How does a small antibody domain hold a surface where acidic and basic residues sit close together, with small residues and exposed backbone between them? That is the problem posed by this site on a DUF6948 domain-containing protein from Pseudomonadota. Each charge on the binder must meet its opposite without crowding its like, and side chains must fit against residues that offer little to grip. Every structure and every outcome described here is computed, and no experiment stands behind any of them.

The target: MVGSKVIVRTYSAGVWFGTLYAKDGEEVILQSARRMWRWWAAESISLSAVAIHGIRCDKSEICEEVGKVWMKAIEIIPCAPASVNSIEGAENAKAK

The starting binder, a nanobody numbered sequentially along the chain: EVQLVESGGGLVQAGGSLRLSCVASGIDISTHQLAWYRQPPGNERDWVATISSRGTRYADSVKGRFTVSRDNAKNTLYLQMNSLEPEDTATYYCWDGYKHIWGQGTLVTVSS

Predicted complex (target, then binder):
Amino acid sequence: MVGSKVIVRTYSAGVWFGTLYAKDGEEVILQSARRMWRWWAAESISLSAVAIHGIRCDKSEICEEVGKVWMKAIEIIPCAPASVNSIEGAENAKAK
Amino acid sequence: EVQLVESGGGLVQAGGSLRLSCVASGIDISTHQLAWYRQPPGNERDWVATISSRGTRYADSVKGRFTVSRDNAKNTLYLQMNSLEPEDTATYYCWDGYKHIWGQGTLVTVSS
């Protein structure tokens, strides 16, 4: 799982996409991480569906990349290749 | 009203080349994340190539042989396929990741 592209849900720090750099129990460090401020599944309605199919970019807000972020994970979901390509291709969220 | 329409598929000998086109209508795709996927007979749809504001990316199986590009003036996505192999036989679909819209597909058959 370390080294994989993952989605992480946290209790109070939101949902994140990135490379799982390190894991110790519930503590994780994501590398090349983007917060998913709002995520709309490309298909279905769940975060697990986002990990399988990706997002609709017109209804999602994916933030600018940060180098590393530490967080406490509630769940860590490895992303399928289609999901990785979908999320990585999303433009940075902008103020409207 | 939004449509993506692929064309350019056909029968080609191994080692040959084809260029696929995907014309968008009802939507301006100039800044969108766009991709090509393919579905080999009896198999699942596989990712091939992506073009977005963040650059281009390719599946390992097509790197060096396929090139994705777009022409914003024509609102069109392209896939140039060179050095085709029988394993490239599939229905090729274009995809807009901004709205999650698929085209209807164009069949490519590569004979040995």

How does this first parent hold on in the model? Its third loop lies along the target's C57 and D58: G97 and Y98 form backbone-to-backbone hydrogen bonds there, K99 makes a salt bridge with D58, and H100 reaches A42 and E43. Its first two loops cover the target's N85 to G89, where Q33 hydrogen-bonds to the backbone of S86, R54 to that of E88, and R57 pairs with E88 itself.

### S53I

Is the S53I variant worse at binding the target than the parent? Yes, it is predicted to be worse, so the parent stays. S53, in the second loop, only grazes the target's E91. The model does not place I53 reliably, but a greasy side chain probably gains little beside a charged glutamate.

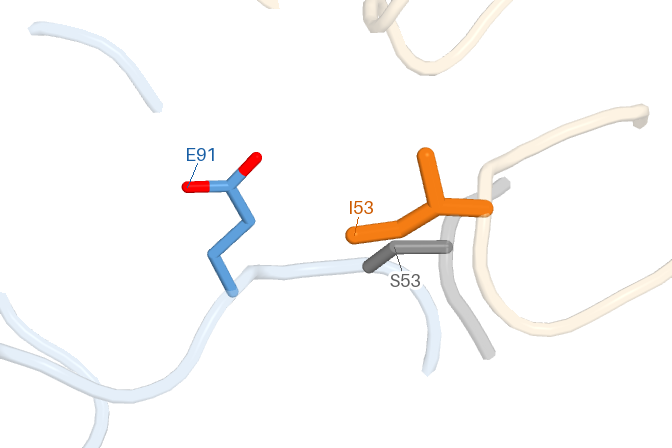
S53I in close-up, with the old side chain in gray, the new one in orange and the target's E91 in blue. Only one of the repeated predictions is pictured each time, with dashes for its possible hydrogen bonds; the description keeps to bonds found in a majority of the models.

### R54K with H100N

Would one anticipate the variant carrying R54K and H100N to bind the target less well than the parent? Yes, weaker binding is predicted, and neither mutation is kept. R54 bonds to the backbone of the target's E88 and pairs with the target's E65, while H100 packs on A42, E43 and R56. K54 keeps the positive charge, whereas N100 gives up an aromatic ring, which may cost packing. The new placements are uncertain, and the pair cannot be split.

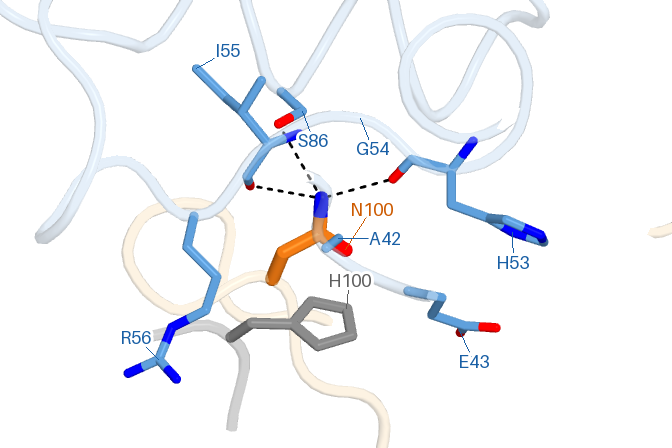
H100N in close-up, with the target's A42, E43, H53, G54, I55, R56 and S86.

### Q33R with S52Y

Would Q33R and S52Y together strengthen how the binder grips the target? No, the predicted grip weakens severely, and the parent is unchanged. Q33 bonds to the backbone of S86 and packs on S86 and G89; S52 lightly meets G89. Both replacements are bulkier, so crowding against these small target residues is a plausible cause, though the model gives no dependable view of either.

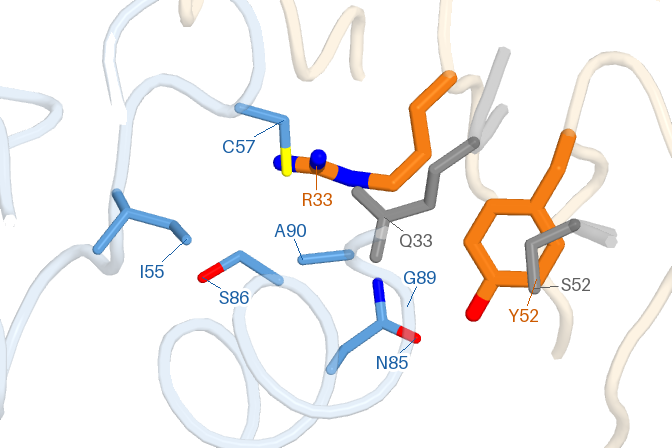
Q33R and S52Y in close-up, with the target's I55, C57, N85, S86, G89 and A90.

### W95L with Y98V

Does combining W95L and Y98V bring about stronger binding than that of the parent? No; predicted binding matches it, and the parent stays. L95 loses the packing W95 had on the target's S86, and V98 keeps its packing on D58 but not on C57. The hydrogen bonds from residue 98 to C57 and D58 survive because they come from the binder's backbone, which may be why so much side chain can go at so little cost.

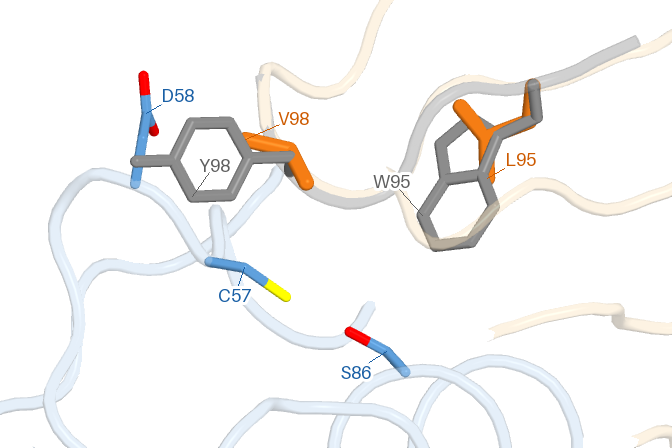
Y98V and W95L in close-up, with the target's C57, D58 and S86.

### S53N with K99E

Which direction does the affinity for the target move with S53N and K99E? Downward, and by a large step, according to the prediction; the parent holds. K99 makes a salt bridge with the target's D58, despite having R56 close by. E99 reverses that charge and would likely repel D58. S53 had only a slight contact with E91, but this variant alone cannot clear N53 of blame.

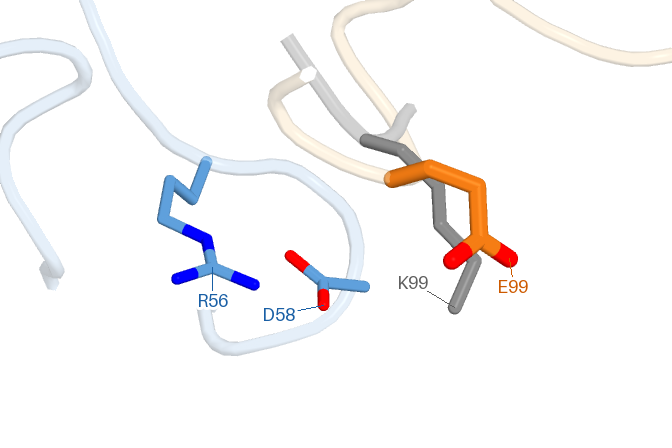
K99E in close-up, with the target's R56 and D58.

### Q33V

Does Q33V compromise binding relative to the parent? No, it's a predicted improvement, and V33 is carried forward. The mutation gives up the hydrogen bond to the backbone of S86 and the packing on S86, keeping only the packing on G89. A more compact side chain may simply suit this tight spot better than glutamine.

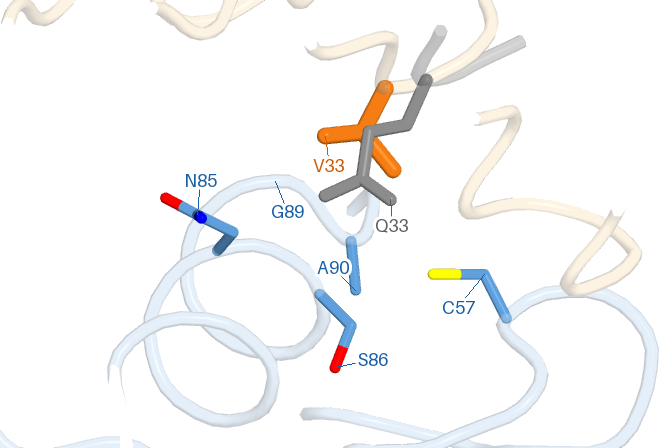
Q33V in close-up, with the target's C57, N85, S86, G89 and A90.

### H32S

Is the H32S variant worse at binding the target than the new parent? No, it is predicted to be equivalent, and H32 remains. Neither histidine nor serine has a lasting contact with the target here. The model does show S53 gaining a hydrogen bond to E91, but the prediction does not move with it.

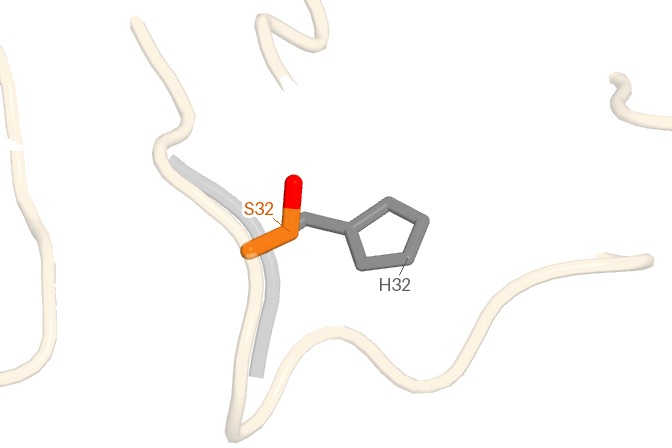
H32S in close-up, with no target residue near enough to be drawn.

### Y98K

Would one anticipate the Y98K variant to bind the target less well than the parent? Yes, far weaker binding is predicted, and Y98 stays. Y98 packs on the target's C57 and D58 as well as bonding through its backbone; K98 has no trustworthy placement. Since V98 was tolerated alongside W95L, losing the ring may matter less than adding a positive charge in the neighborhood of R56.

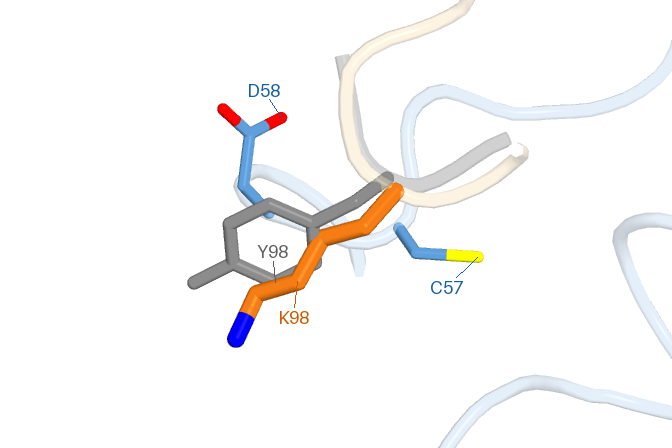
Y98K in close-up, with the target's C57 and D58.

### T50V with Y98W

Would T50V and Y98W strengthen how the binder grips the target? Yes, the pair is predicted to strengthen binding, and both join the parent. V50 drops T50's hydrogen bond to the target's N85 but still packs on it. W98 keeps the backbone bonds to C57 and D58 and packs on both, and its larger aromatic surface may help. Which mutation contributes more is unresolved. S53 also gains a hydrogen bond to E91.

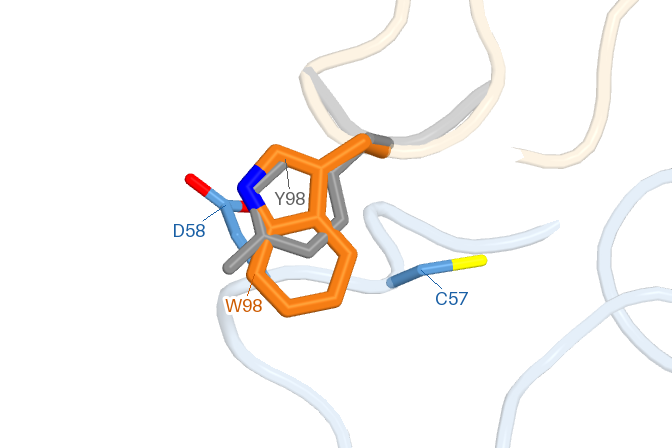
Y98W in close-up, with the target's C57 and D58.

### H32S on the newer parent

Does H32S bring about stronger binding than that of this updated parent? No; predicted binding matches the reference, and H32 is kept. Position 32 still lacks a steady target contact with either residue. K99 now packs on D58 in the model, without any visible benefit.

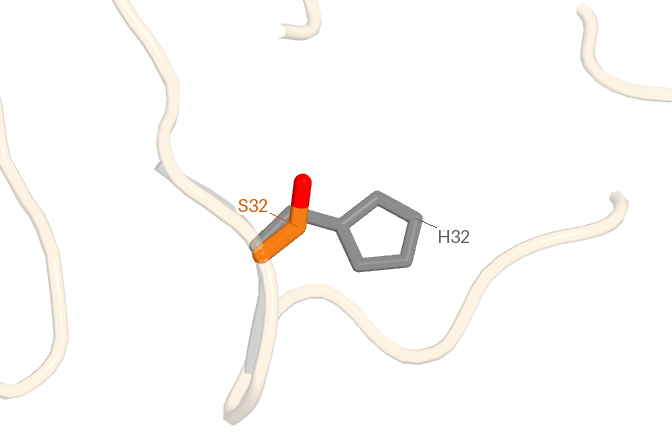
H32S in close-up on the newer parent, with no target residue near enough to be drawn.

### V33N with S53D

Which direction does the affinity for the target move with V33N and S53D? Sharply downward, by the prediction, so V33 and S53 stay. In the parent, V33 packs on G89 and S53 bonds to E91. D53 would set a negative charge near that glutamate, and repulsion is a reasonable suspicion. The modelled positions are unreliable, and this variant cannot separate the effects of N33 and D53.

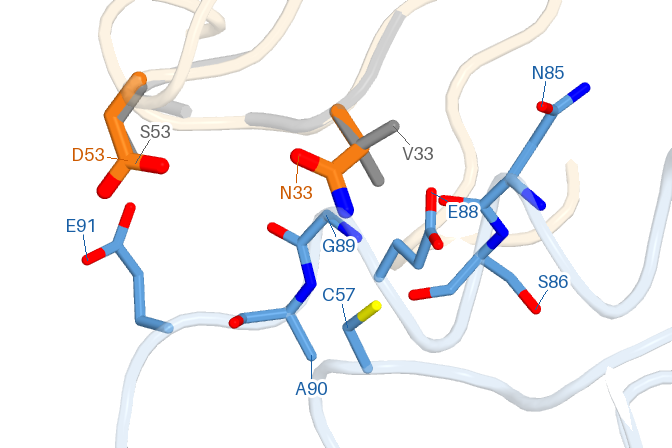
V33N and S53D in close-up, laid onto the earlier design's pose, with the target's C57, N85, S86, E88, G89, A90 and E91.

### I29V with V33N

Does the pairing of I29V and V33N compromise binding relative to the parent? No, it is predicted to match it, and the parent is left alone. N33 keeps the packing on G89 and adds side-chain hydrogen bonds to the backbone of N85 and S86. Meanwhile S53 loses its bond to E91, which may offset part of the gain. Residue 29 has no lasting target contact before or after.

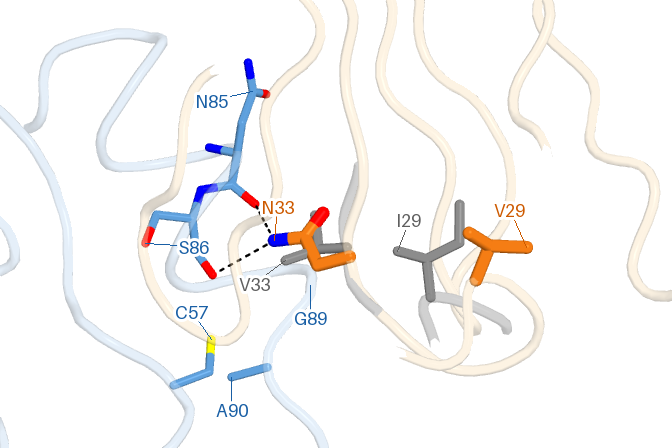
V33N and I29V in close-up, with the target's C57, N85, S86, G89 and A90.

### T31M with K99M

Is the variant with T31M and K99M worse at binding the target than the parent? Yes, it is predicted to be worse, and neither mutation is adopted. M99 has no charge, so the salt bridge with D58 disappears, leaving only faint contact with R56 and D58; that is the likeliest cost. M31 touches E91 as lightly as T31 did. W47 also loses its packing on the target's P81.

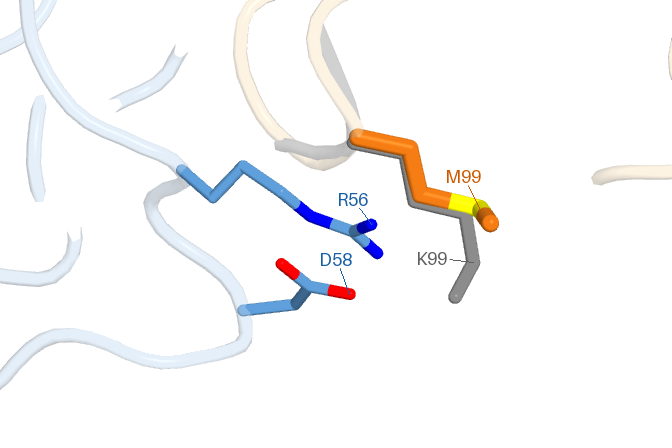
K99M in close-up, with the target's R56 and D58.

### S52Y

Would one anticipate the S52Y variant to bind the target less well than the parent? Yes, the prediction is for weaker binding, so S52 stays. Y52 gains packing on the target's G89, but Y37 loses a hydrogen bond to N85 and R54 loses one to N92. The large side chain may disturb its neighbors more than its own contact repays.

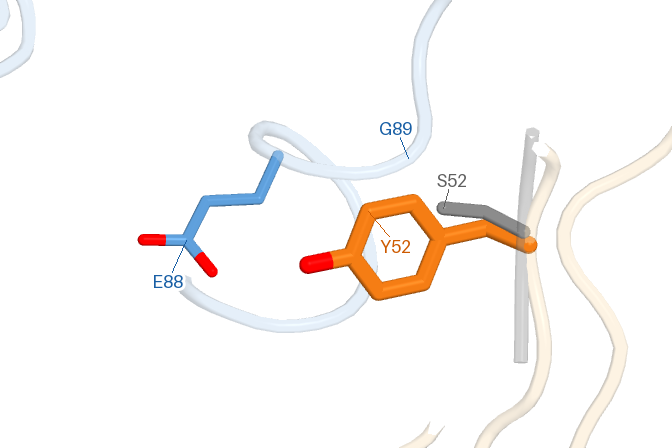
S52Y in close-up, with the target's E88 and G89.

### D28T with V33N

Would D28T and V33N together strengthen how the binder grips the target? Yes, the prediction is stronger binding, and both enter the parent. N33 again bonds to the backbone of N85 and S86 while packing on G89. Position 28 has no steady target contact in either form, and W47's packing on P81 and S53's bond to E91 are lost. The contacts do not explain why this pairing gains where the one with I29V stayed level.

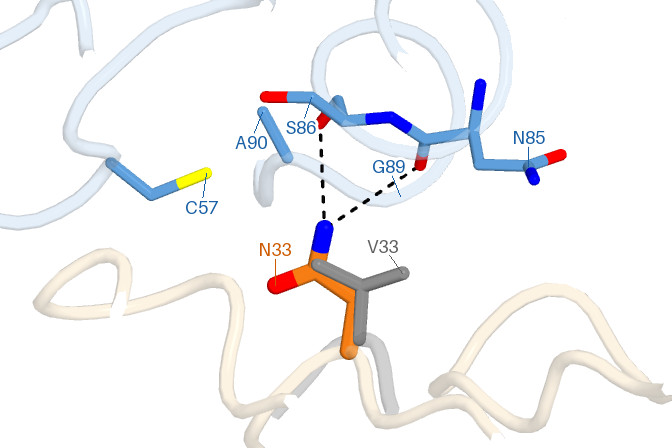
V33N in close-up, with the target's C57, N85, S86, G89 and A90.

### R54E with G97Y

Does the combination of R54E and G97Y bring about stronger binding than that of the parent? No, predicted binding weakens drastically, and the parent stands. R54 bonds to the backbone of E88, and G97 shares a backbone-to-backbone hydrogen bond with C57. E54 reverses a charge and Y97 adds bulk where glycine had none; either could disrupt the fit. With no dependable placement for them, the damage cannot be divided.

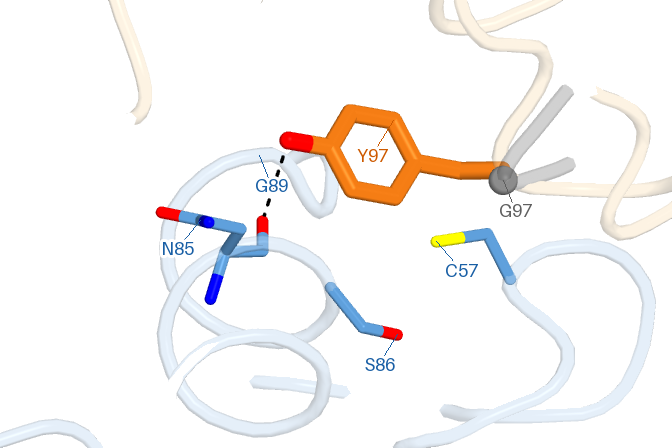
G97Y in close-up, with the target's C57, N85, S86 and G89.

### N33G with S53N

Which direction does the affinity for the target move with N33G and S53N? Downward, in the prediction, and the parent is retained. G33 has no side chain to bond with the backbone of N85 and S86, and it barely reaches G89. That loss probably contributes. N53 offers just a passing contact with E91, and its own effect is not isolated.

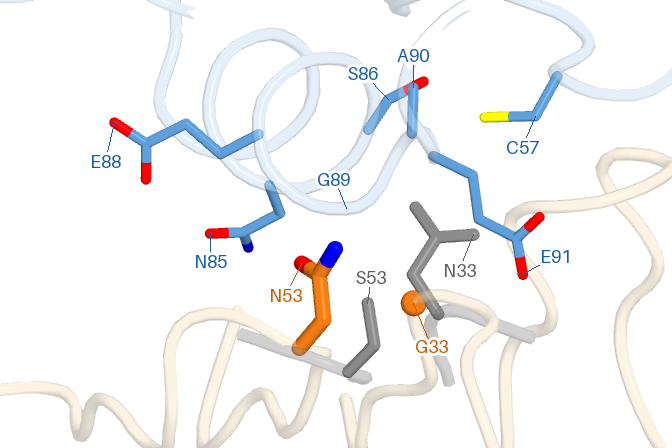
N33G and S53N in close-up, with the target's C57, N85, S86, E88, G89, A90 and E91.

### K99E alone

Does K99E, now without a partner, compromise binding relative to the parent? Yes, it is predicted to compromise it badly, and K99 is kept. The salt bridge with D58 is the contact at stake, and a glutamate would likely repel that aspartate. R56 nearby evidently does not make up for it in the prediction. No other mutation shares the blame this time.

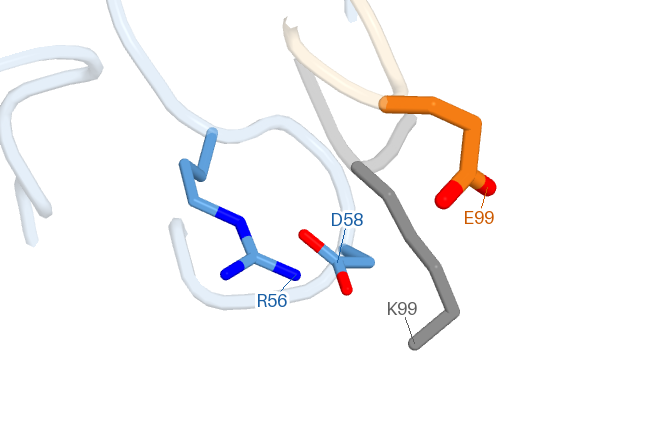
K99E in close-up, with the target's R56 and D58.

### H32S on the current parent

Is the H32S variant worse at binding the target than the current parent? No, it is predicted to be equivalent, and the parent keeps H32. Neither side chain makes a steady target contact, which fits the flat result.

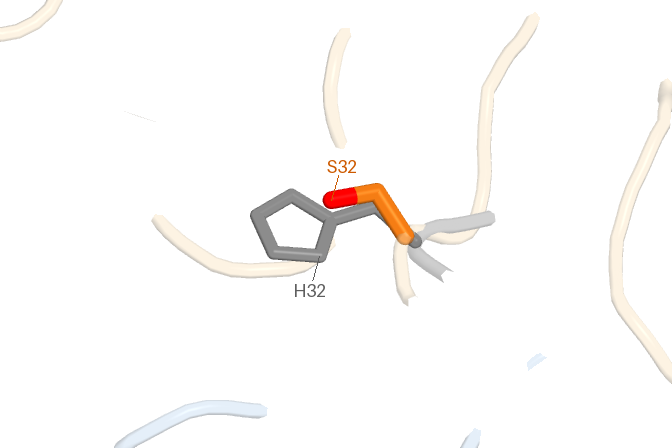
H32S in close-up on the current parent, with no target residue near enough to be drawn.

### The best design

Which design leads at the end? The parent formed by D28T and V33N, which also carries T50V and Y98W. It is predicted to bind far better than the starting binder, though its modelled interface earns only moderate confidence.

The final binder: EVQLVESGGGLVQAGGSLRLSCVASGITISTHNLAWYRQPPGNERDWVAVISSRGTRYADSVKGRFTVSRDNAKNTLYLQMNSLEPEDTATYYCWDGWKHIWGQGTLVTVSS

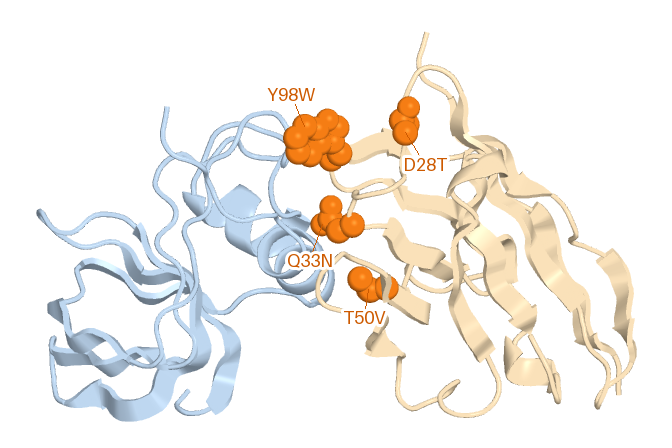
The whole final complex, with the target in pale blue, the binder in pale orange and the side chains that differ from the start as orange spheres.

### What this target wants

What do the predictions favor in a binder for this site? Along the target's C57 and D58, they favor a third loop that bonds through its backbone at G97 and residue 98. Tryptophan at 98 belongs to a winning pair, while lysine there fails on its own. Position 99 wants a positive charge for D58: glutamate is strongly disfavored, and methionine does poorly in company with T31M.

What suits the stretch from N85 to G89? A compact side chain at 33, either valine or asparagine, though asparagine's result depends on its partners. Arginine or glycine there falls in combination with other changes. V50 packs on N85 in the best design, and R57, never varied, bonds to N85 and pairs with E88. R54 is best kept, since both replacements fail, each alongside a second mutation. Position 52 should stay small, and S53 is safer than isoleucine; asparagine and aspartate at 53 appear only in losing pairs.

Where is there freedom? Position 32 accepts histidine or serine equally. H100, which reaches A42 and E43, is worth keeping, with the caution that its only replacement was tested beside R54K. Above all, the predictions advise against reversing the charge that faces D58 and against forcing bulk toward G89.